# Designing a minibinder against an EscG/YscG/SsaH family co-chaperone

The binder covers a mostly helical surface of its target, a hydrophobic strip bordered by charged and polar side chains. The target is an EscG/YscG/SsaH family type III secretion system needle protein co-chaperone from Pseudomonadota, and the binder is a 92-residue minibinder. All structures and binding effects here are computed, not measured.

Target sequence: MSPPSFPRLIVELSFAAVSQRLRPEVKEILAALPDWIDDPQQLARCEAMLLYSLGRYRAAAKRLAKLSADDCVQLRGLVLMKTQQMPNSLTPPESCS

Starting binder: DYDRLFEKLGEIVRTLFRRVRSSGKSADREKAKEILRILIRAVLKLPKGGEDIREEIEELRELARSSSSSVREIILEIIAAFEEEVEEKEEQ

In silico complex, binder last:
């Protein structure tokens, strides 16, 4: 079965929209992806990339968690870096002795 | 059924990105943003079937009239690709 051309195009449009900082369009693509990408792993990869570009790093991490650890290694590193830089709103651990 | 169109559009988008980068002109970058907005809207309609993209085609024509010749060429390629696909659907 040939890979469908629409997921390939939508990924290219996503990269272009991210590169040109078209945040409303990235949000529209993100909302539409589940309707057109049937493969759940490809969907998770695309969603994670778009969420990362929107600054939604914890949401991106949630999508990456659906994938094996050796998938999207570079994006995982970027997401991990960003989530470690986020302000910590949690109280200190109860037993920090 | 839109596979040929989507392949053409992918090639055109890559050319647009390359041309805007090499140009370095902010006016071309702003036009490229408008092209992407219109293109994303049109492409998101097509898989739903029965959607009409003529508004997007007319927006592209208007944009072409105010664009530099190098950006205008790209817009006209996009319009031609969409119009070819619309014509094929109407002939069925």
């Amino acid at each position: 079965m040939s890979p469908p051309s629409f997921p390939r195009l939508i990924v290219e449009l996503s990269f272009a929209a991210v590169s040109q900082r078209l945040r409303p369009e990235v949000k529209e693509i993100l909302a539409a992806l589940p309707d057109w990408i049937d493969d759940p792993q490809q969907l998770a990869r695309c969603e994670a990339m778009l969420l990362y570009s929107l600054g939604r790093y914890r949401a991106a991490a949630k999508r990456l968690a659906k994938l094996s650890a050796d998938d999207c290694v570079q994006l995982r590193g970027l997401v991990l870096m960003k989530t470690q830089q986020m302000p910590n709103s949690l109280t200190p651990p109860e037993s920090c002795s | 059924d839109y596979d040929r169109l989507f392949e053409k559009l992918g090639e055109i988008v890559r050319t647009l990105f390359r041309r805007v980068r090499s140009s370095g002109k902010s006016a071309d970058r702003e036009k490229a943003k408008e092209i992407l907005r219109i293109l994303i809207r049109a492409v998101l309609k097509l898989p739903k079937g029965g959607e009409d993209i003529r508004e997007e085609i007319e927006e592209l024509r208007e944009l072409a009239r105010s664009s530099s010749s190098s950006v205008r060429e790209i817009i006209l390629e996009i319009i031609a690709a969409f119009e070819e696909e619309v014509e094929e659907k109407e002939e069925q």

Each step mutates the baseline, the best design so far. Target residues are labelled as such, and all others belong to the binder.

## Step 1: Phe17Tyr, Leu44Trp

Phe17 in helix 1 rests on target Ser19, and Leu44 in helix 2 on target Glu28 and Trp36. Would these mutations help or hurt the interaction?

Prediction: Hurt. No reliable complex emerges, so excess bulk is only a possible explanation.

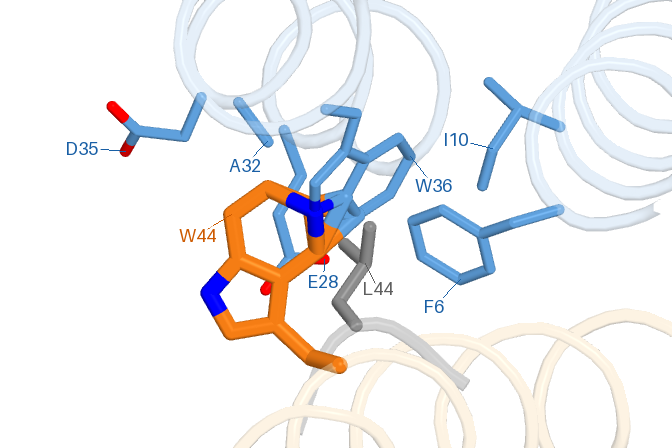
Leu44Trp, with the old side chain gray, the new one orange, and target residues including Glu28, Ala32 and Trp36 blue. Dashes in these pictures mark polar contacts in a single prediction; the text goes by what most predictions agree on, which may be fewer bonds.

## Step 2: Leu9Arg, Leu36Phe

Leu9 in helix 1 meets target Leu9, while Leu36 in helix 2 contacts target Ala16, Gln20 and Leu22. Are these mutations likely to strengthen binding?

Prediction: No, they probably weaken it. The binder's placement becomes uncertain. Both sites may prefer compact aliphatic side chains.

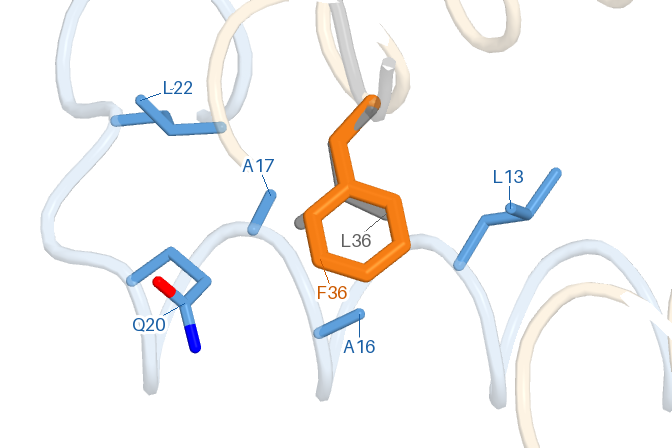
Leu36Phe beside target Ala16, Gln20 and Leu22.

## Step 3: Phe6Glu, Val43Ala, Pro47Phe

Phe6 in helix 1 touches target Ser5, Phe6 and Leu9. In helix 2, Val43 contacts target Phe6, Leu9 and Leu13, and Pro47 meets target Phe6. Which direction does affinity move?

Prediction: Nowhere much, so the baseline stays. Glu6 forms a salt bridge with target Arg8 and hydrogen-bonds to the nearby target backbone, while Phe47 reaches target Trp36. These gains may offset the packing lost at Ala43.

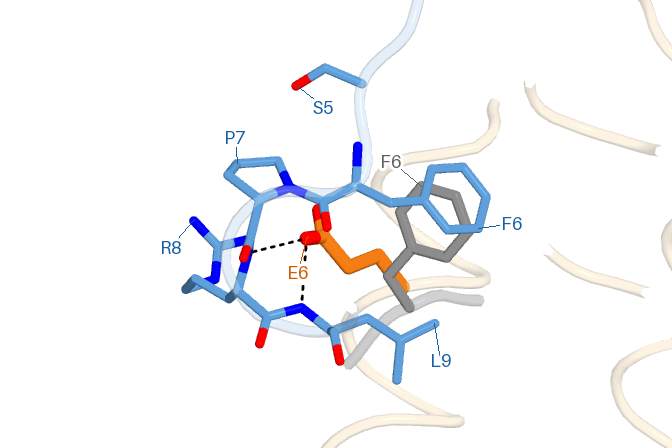
Phe6Glu beside target Phe6, Arg8 and Leu9.

## Step 4: Glu7Asp, Lys48Asn

Glu7 in helix 1 grazes target Ser5, and Lys48 in helix 2 has no lasting contact. Is binding tighter, looser or the same after these mutations?

Prediction: Tighter, and both join the baseline. Asp7 hydrogen-bonds to target Ser5, and Asn48 brushes target Trp36. Shorter polar side chains may suit this rim.

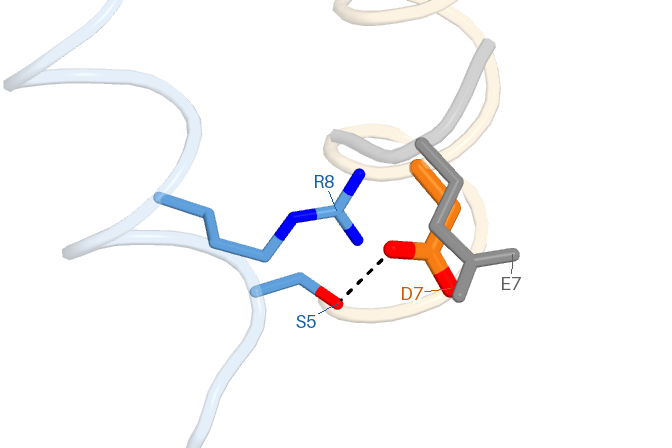
Glu7Asp beside target Ser5 and Arg8.

## Step 5: Leu36Arg, Ile40Glu, Leu44Phe

Along helix 2, Leu36 contacts target Ala16 and Leu22, Ile40 covers target Leu13, Glu25 and Ile29, and Leu44 meets target Glu28 and Ile29. How should this variant rank against the baseline?

Prediction: Far below it. No dependable bound arrangement is found. Placing charges against the hydrophobic strip is a plausible cause.

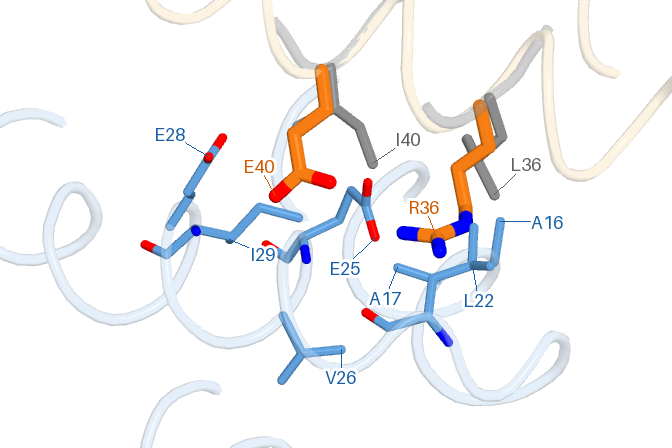
Leu36Arg and Ile40Glu laid onto the earlier design's pose, near target Ala16, Leu22, Glu25 and Ile29.

## Step 6: Asp3Glu, Phe17Met

In helix 1, Asp3 now skims target Ser5, and Phe17 leans on target Gln20. Would these mutations help or hurt?

Prediction: Help, and both are kept. Glu3 hydrogen-bonds to the side chain and backbone of target Ser5, though Asp7 loses its bond there. Met17 contacts target Ala16 and Gln20. Glutamate's reach, methionine's flexibility or both may improve the fit.

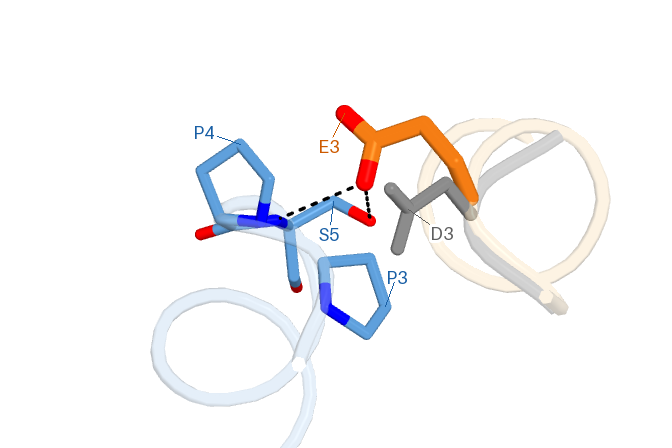
Asp3Glu beside target Pro3, Pro4 and Ser5.

## Step 7: Asp1Phe, Leu44Glu

Asp1, at the chain's tip, makes no stable contact, while Leu44 lightly touches target Glu28, Ala32 and Trp36. Is this pair likely to strengthen binding?

Prediction: No, it probably weakens it greatly. Phe1 remains unengaged, Glu44 lies against target Trp36, and Val43 loses target Leu9 and Leu13. Repulsion between Glu44 and target Glu28 may contribute.

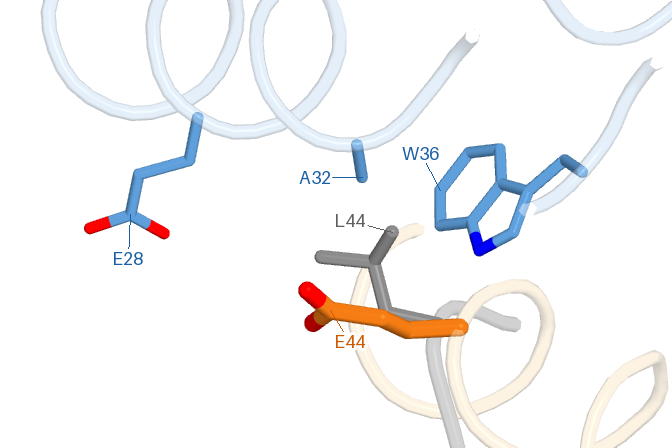
Leu44Glu beside target Glu28, Ala32 and Trp36.

## Step 8: Gly10Thr, Leu44Ala

Gly10 in helix 1 scarcely reaches target Leu9, and Leu44 still grazes target Glu28, Ala32 and Trp36. Which way does affinity move?

Prediction: Upward, and both mutations carry forward. Thr10 meets target Glu12 and Ala44 settles against target Trp36, although Glu3 loses its backbone hydrogen bonds. Threonine may fill a gap, while alanine may let helix 2 sit closer.

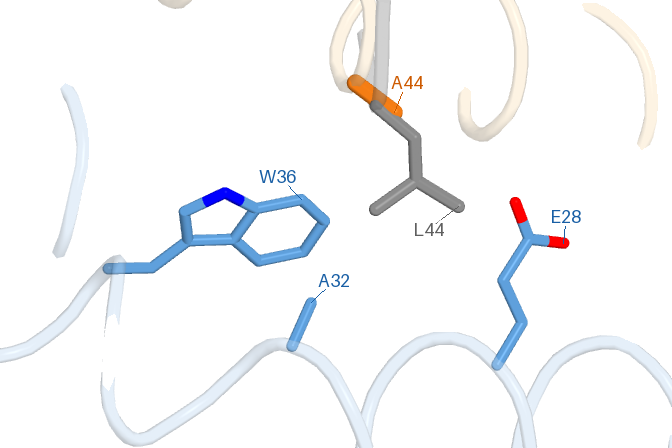
Leu44Ala beside target Glu28, Ala32 and Trp36.

## Step 9: Pro47Gly, Glu87Ala, Glu88Ala

Pro47 rests on target Phe6, while Glu87 and Glu88 in helix 4 have no persistent target contact. What is the verdict: tighter, looser or the same?

Prediction: Tighter, and all three enter the baseline. Gly47 only brushes the target, but Asn48 now hydrogen-bonds to target Trp36, and Glu3 regains a backbone bond to target Ser5. Removing proline may let Asn48 reposition. Contacts reveal no role for the alanines.

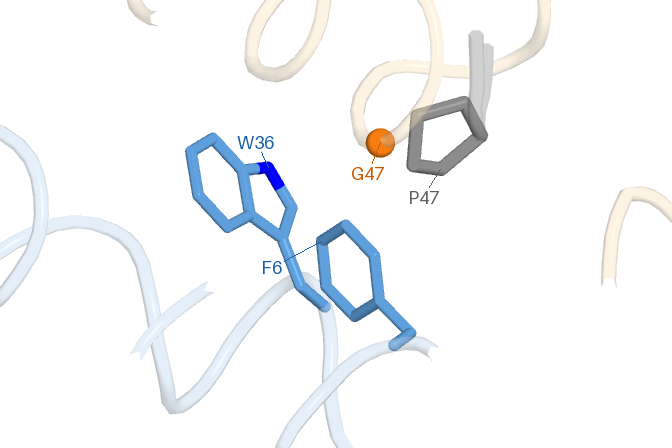
Pro47Gly beside target Phe6 and Trp36.

## Step 10: Arg14Tyr, Ile40Met

Arg14 in helix 1 forms a salt bridge with target Glu12 but lies near the like-charged target Arg8. Ile40 covers target Leu13, Glu25 and Ile29. Where should this variant rank?

Prediction: About level with the baseline, which stays. Tyr14 gives up the salt bridge, while Met40 additionally reaches target Ala17 and Leu22. The effects may cancel.

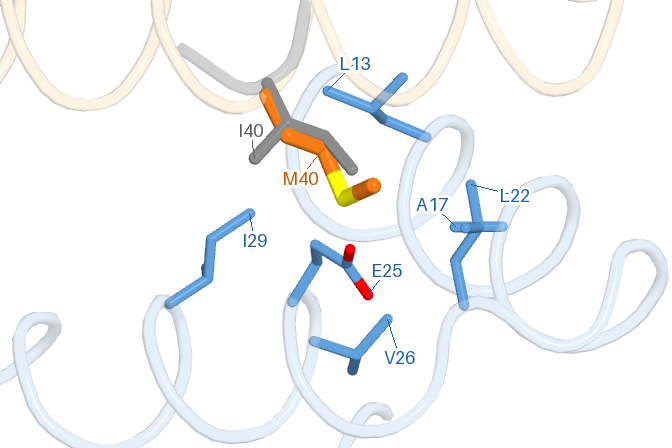
Ile40Met beside target Leu13, Ala17, Leu22 and Ile29.

## Step 11: Phe6Val, Arg29Met

Phe6 contacts target Ser5, Phe6 and Leu9, and Arg29 in helix 2 lies against target Gln20. Would these mutations help or hurt?

Prediction: Hurt, badly. Val6 keeps those neighbors, but Met29 hardly reaches target Gln20, and Glu3 loses its backbone bond. Either loss could matter.

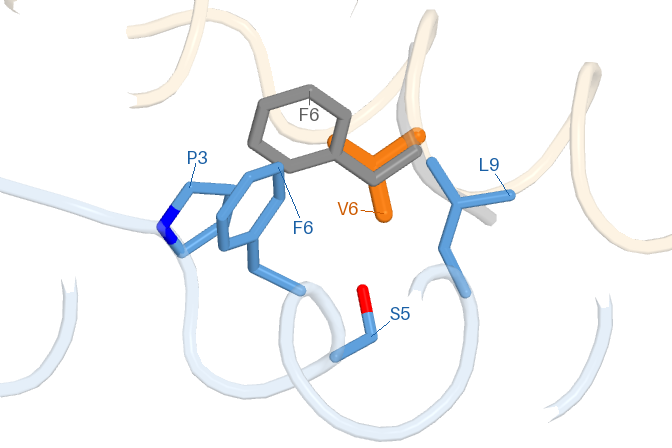
Phe6Val beside target Pro3, Ser5, Phe6 and Leu9.

## Step 12: Leu36Phe, Leu39Phe

In helix 2, Leu36 touches target Ala16, Gln20 and Leu22, and Leu39 meets target Leu13. Are two phenylalanines likely to strengthen binding?

Prediction: No, they probably weaken it sharply. Both rings contact target Leu13, while position 36 and Lys33 lose target Leu22. The rings may crowd the interface's center.

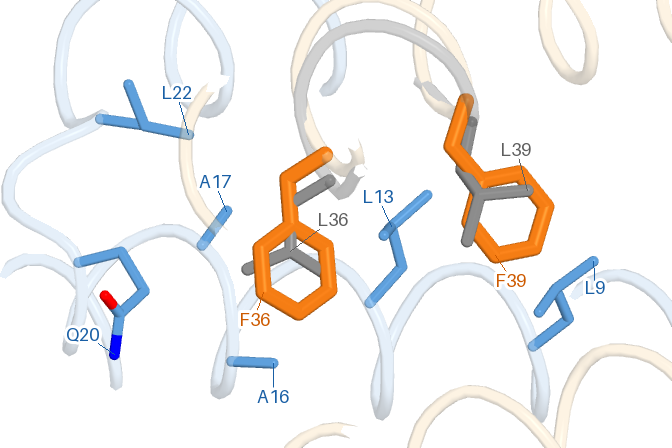
Leu36Phe and Leu39Phe beside target Leu13, Ala16, Gln20 and Leu22.

## Step 13: Glu3Leu, Leu9Tyr

Glu3 makes a backbone hydrogen bond to target Ser5, and Leu9 meets target Leu9. Which direction does affinity move?

Prediction: Steeply downward. Both contacts survive, so they do not explain the drop.

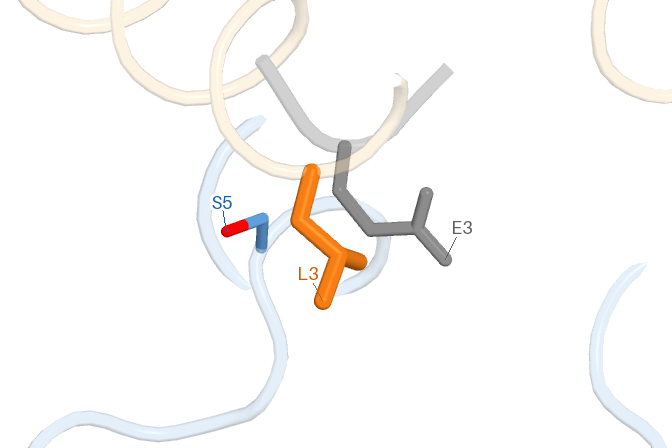
Glu3Leu beside target Ser5.

## Step 14: Met17Trp, Arg29Tyr

Met17 touches target Ala16 and, together with Arg29, target Gln20. Is binding tighter, looser or the same with these aromatics?

Prediction: Much looser. Trp17 loses target Ala16, and Tyr29 only skims target Gln20. Rigid rings may follow this surface less well than flexible chains.

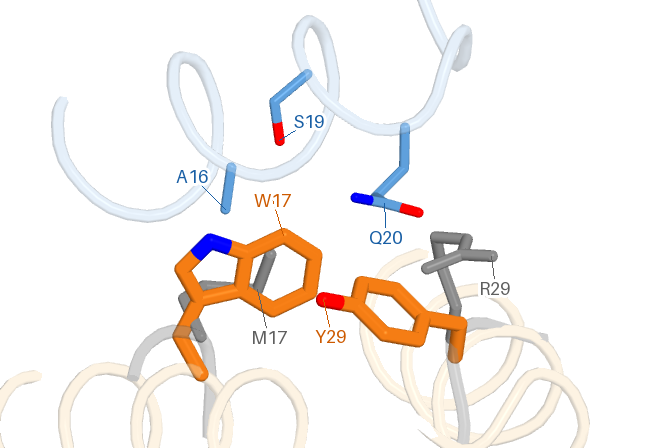
Met17Trp and Arg29Tyr beside target Ala16, Ser19 and Gln20.

## Step 15: Leu9Tyr, Thr10Ser

Leu9 rests on target Leu9, and Thr10 on target Glu12. How should this variant rank against the baseline?

Prediction: Below it. Tyr9 keeps its partner, but Ser10 makes only glancing contacts. Threonine's methyl group may be missed, or tyrosine may fit poorly.

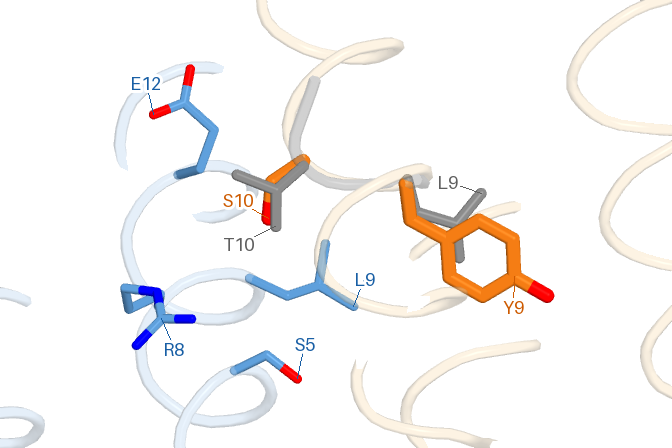
Thr10Ser and Leu9Tyr beside target Arg8, Leu9 and Glu12.

## Step 16: Asp7Asn, Leu39Ile, Ile40His

Asp7 now forms a salt bridge with target Arg8. Leu39 and Ile40 share target Leu13, and Ile40 also touches target Glu25 and Ile29. Would these mutations help or hurt?

Prediction: Hurt, severely. The binder cannot be placed reliably. Removing aspartate's charge or setting polar histidine against the hydrophobic strip could be responsible.

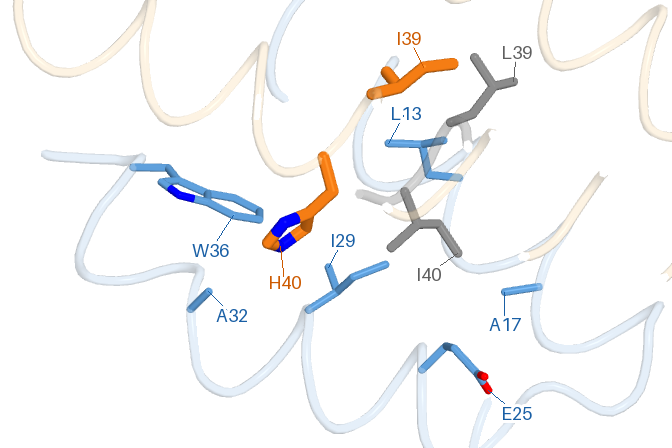
Ile40His and Leu39Ile beside target Leu13, Ala17, Glu25 and Ile29.

## The final design

The best design is the baseline from step 9, predicted to bind far better than the start. It carries Asp3Glu, Glu7Asp, Gly10Thr, Phe17Met, Leu44Ala, Pro47Gly, Lys48Asn, Glu87Ala and Glu88Ala.

Final binder: DYERLFDKLTEIVRTLMRRVRSSGKSADREKAKEILRILIRAVAKLGNGGEDIREEIEELRELARSSSSSVREIILEIIAAFEEEVAAKEEQ

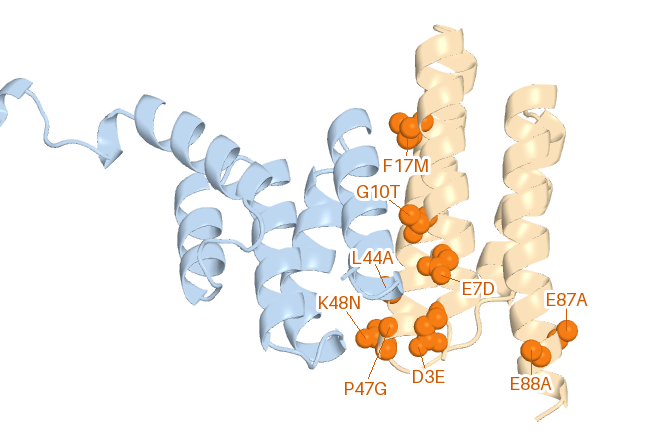
The final complex, with the target pale blue, the binder pale orange, and side chains that differ from the start as orange spheres.

## What this target wants

Because mutations come in groups, preferences at single positions are inferences. The predictions favor an aliphatic core of Leu9, Leu36, Leu39, Ile40 and Val43 over target Leu9, Leu13, Ala16, Leu22 and Ile29, with methionine apparently tolerated at position 40. The binder's Phe6 flanks one end, and flexible Met17 and Arg29 meet target Gln20 at the other.

At the rim, they favor Glu3 by target Ser5, Thr10 by target Glu12, and salt bridges from Asp7, Arg14 and Arg37 to target Arg8, Glu12 and Glu25, respectively. Near target Trp36, they favor small residues at positions 44 and 47 and a hydrogen-bonding Asn48.

The predictions argue against aromatics at positions 9, 17, 29, 36 and 39, charged or polar residues in the core, and bulk or negative charge at position 44.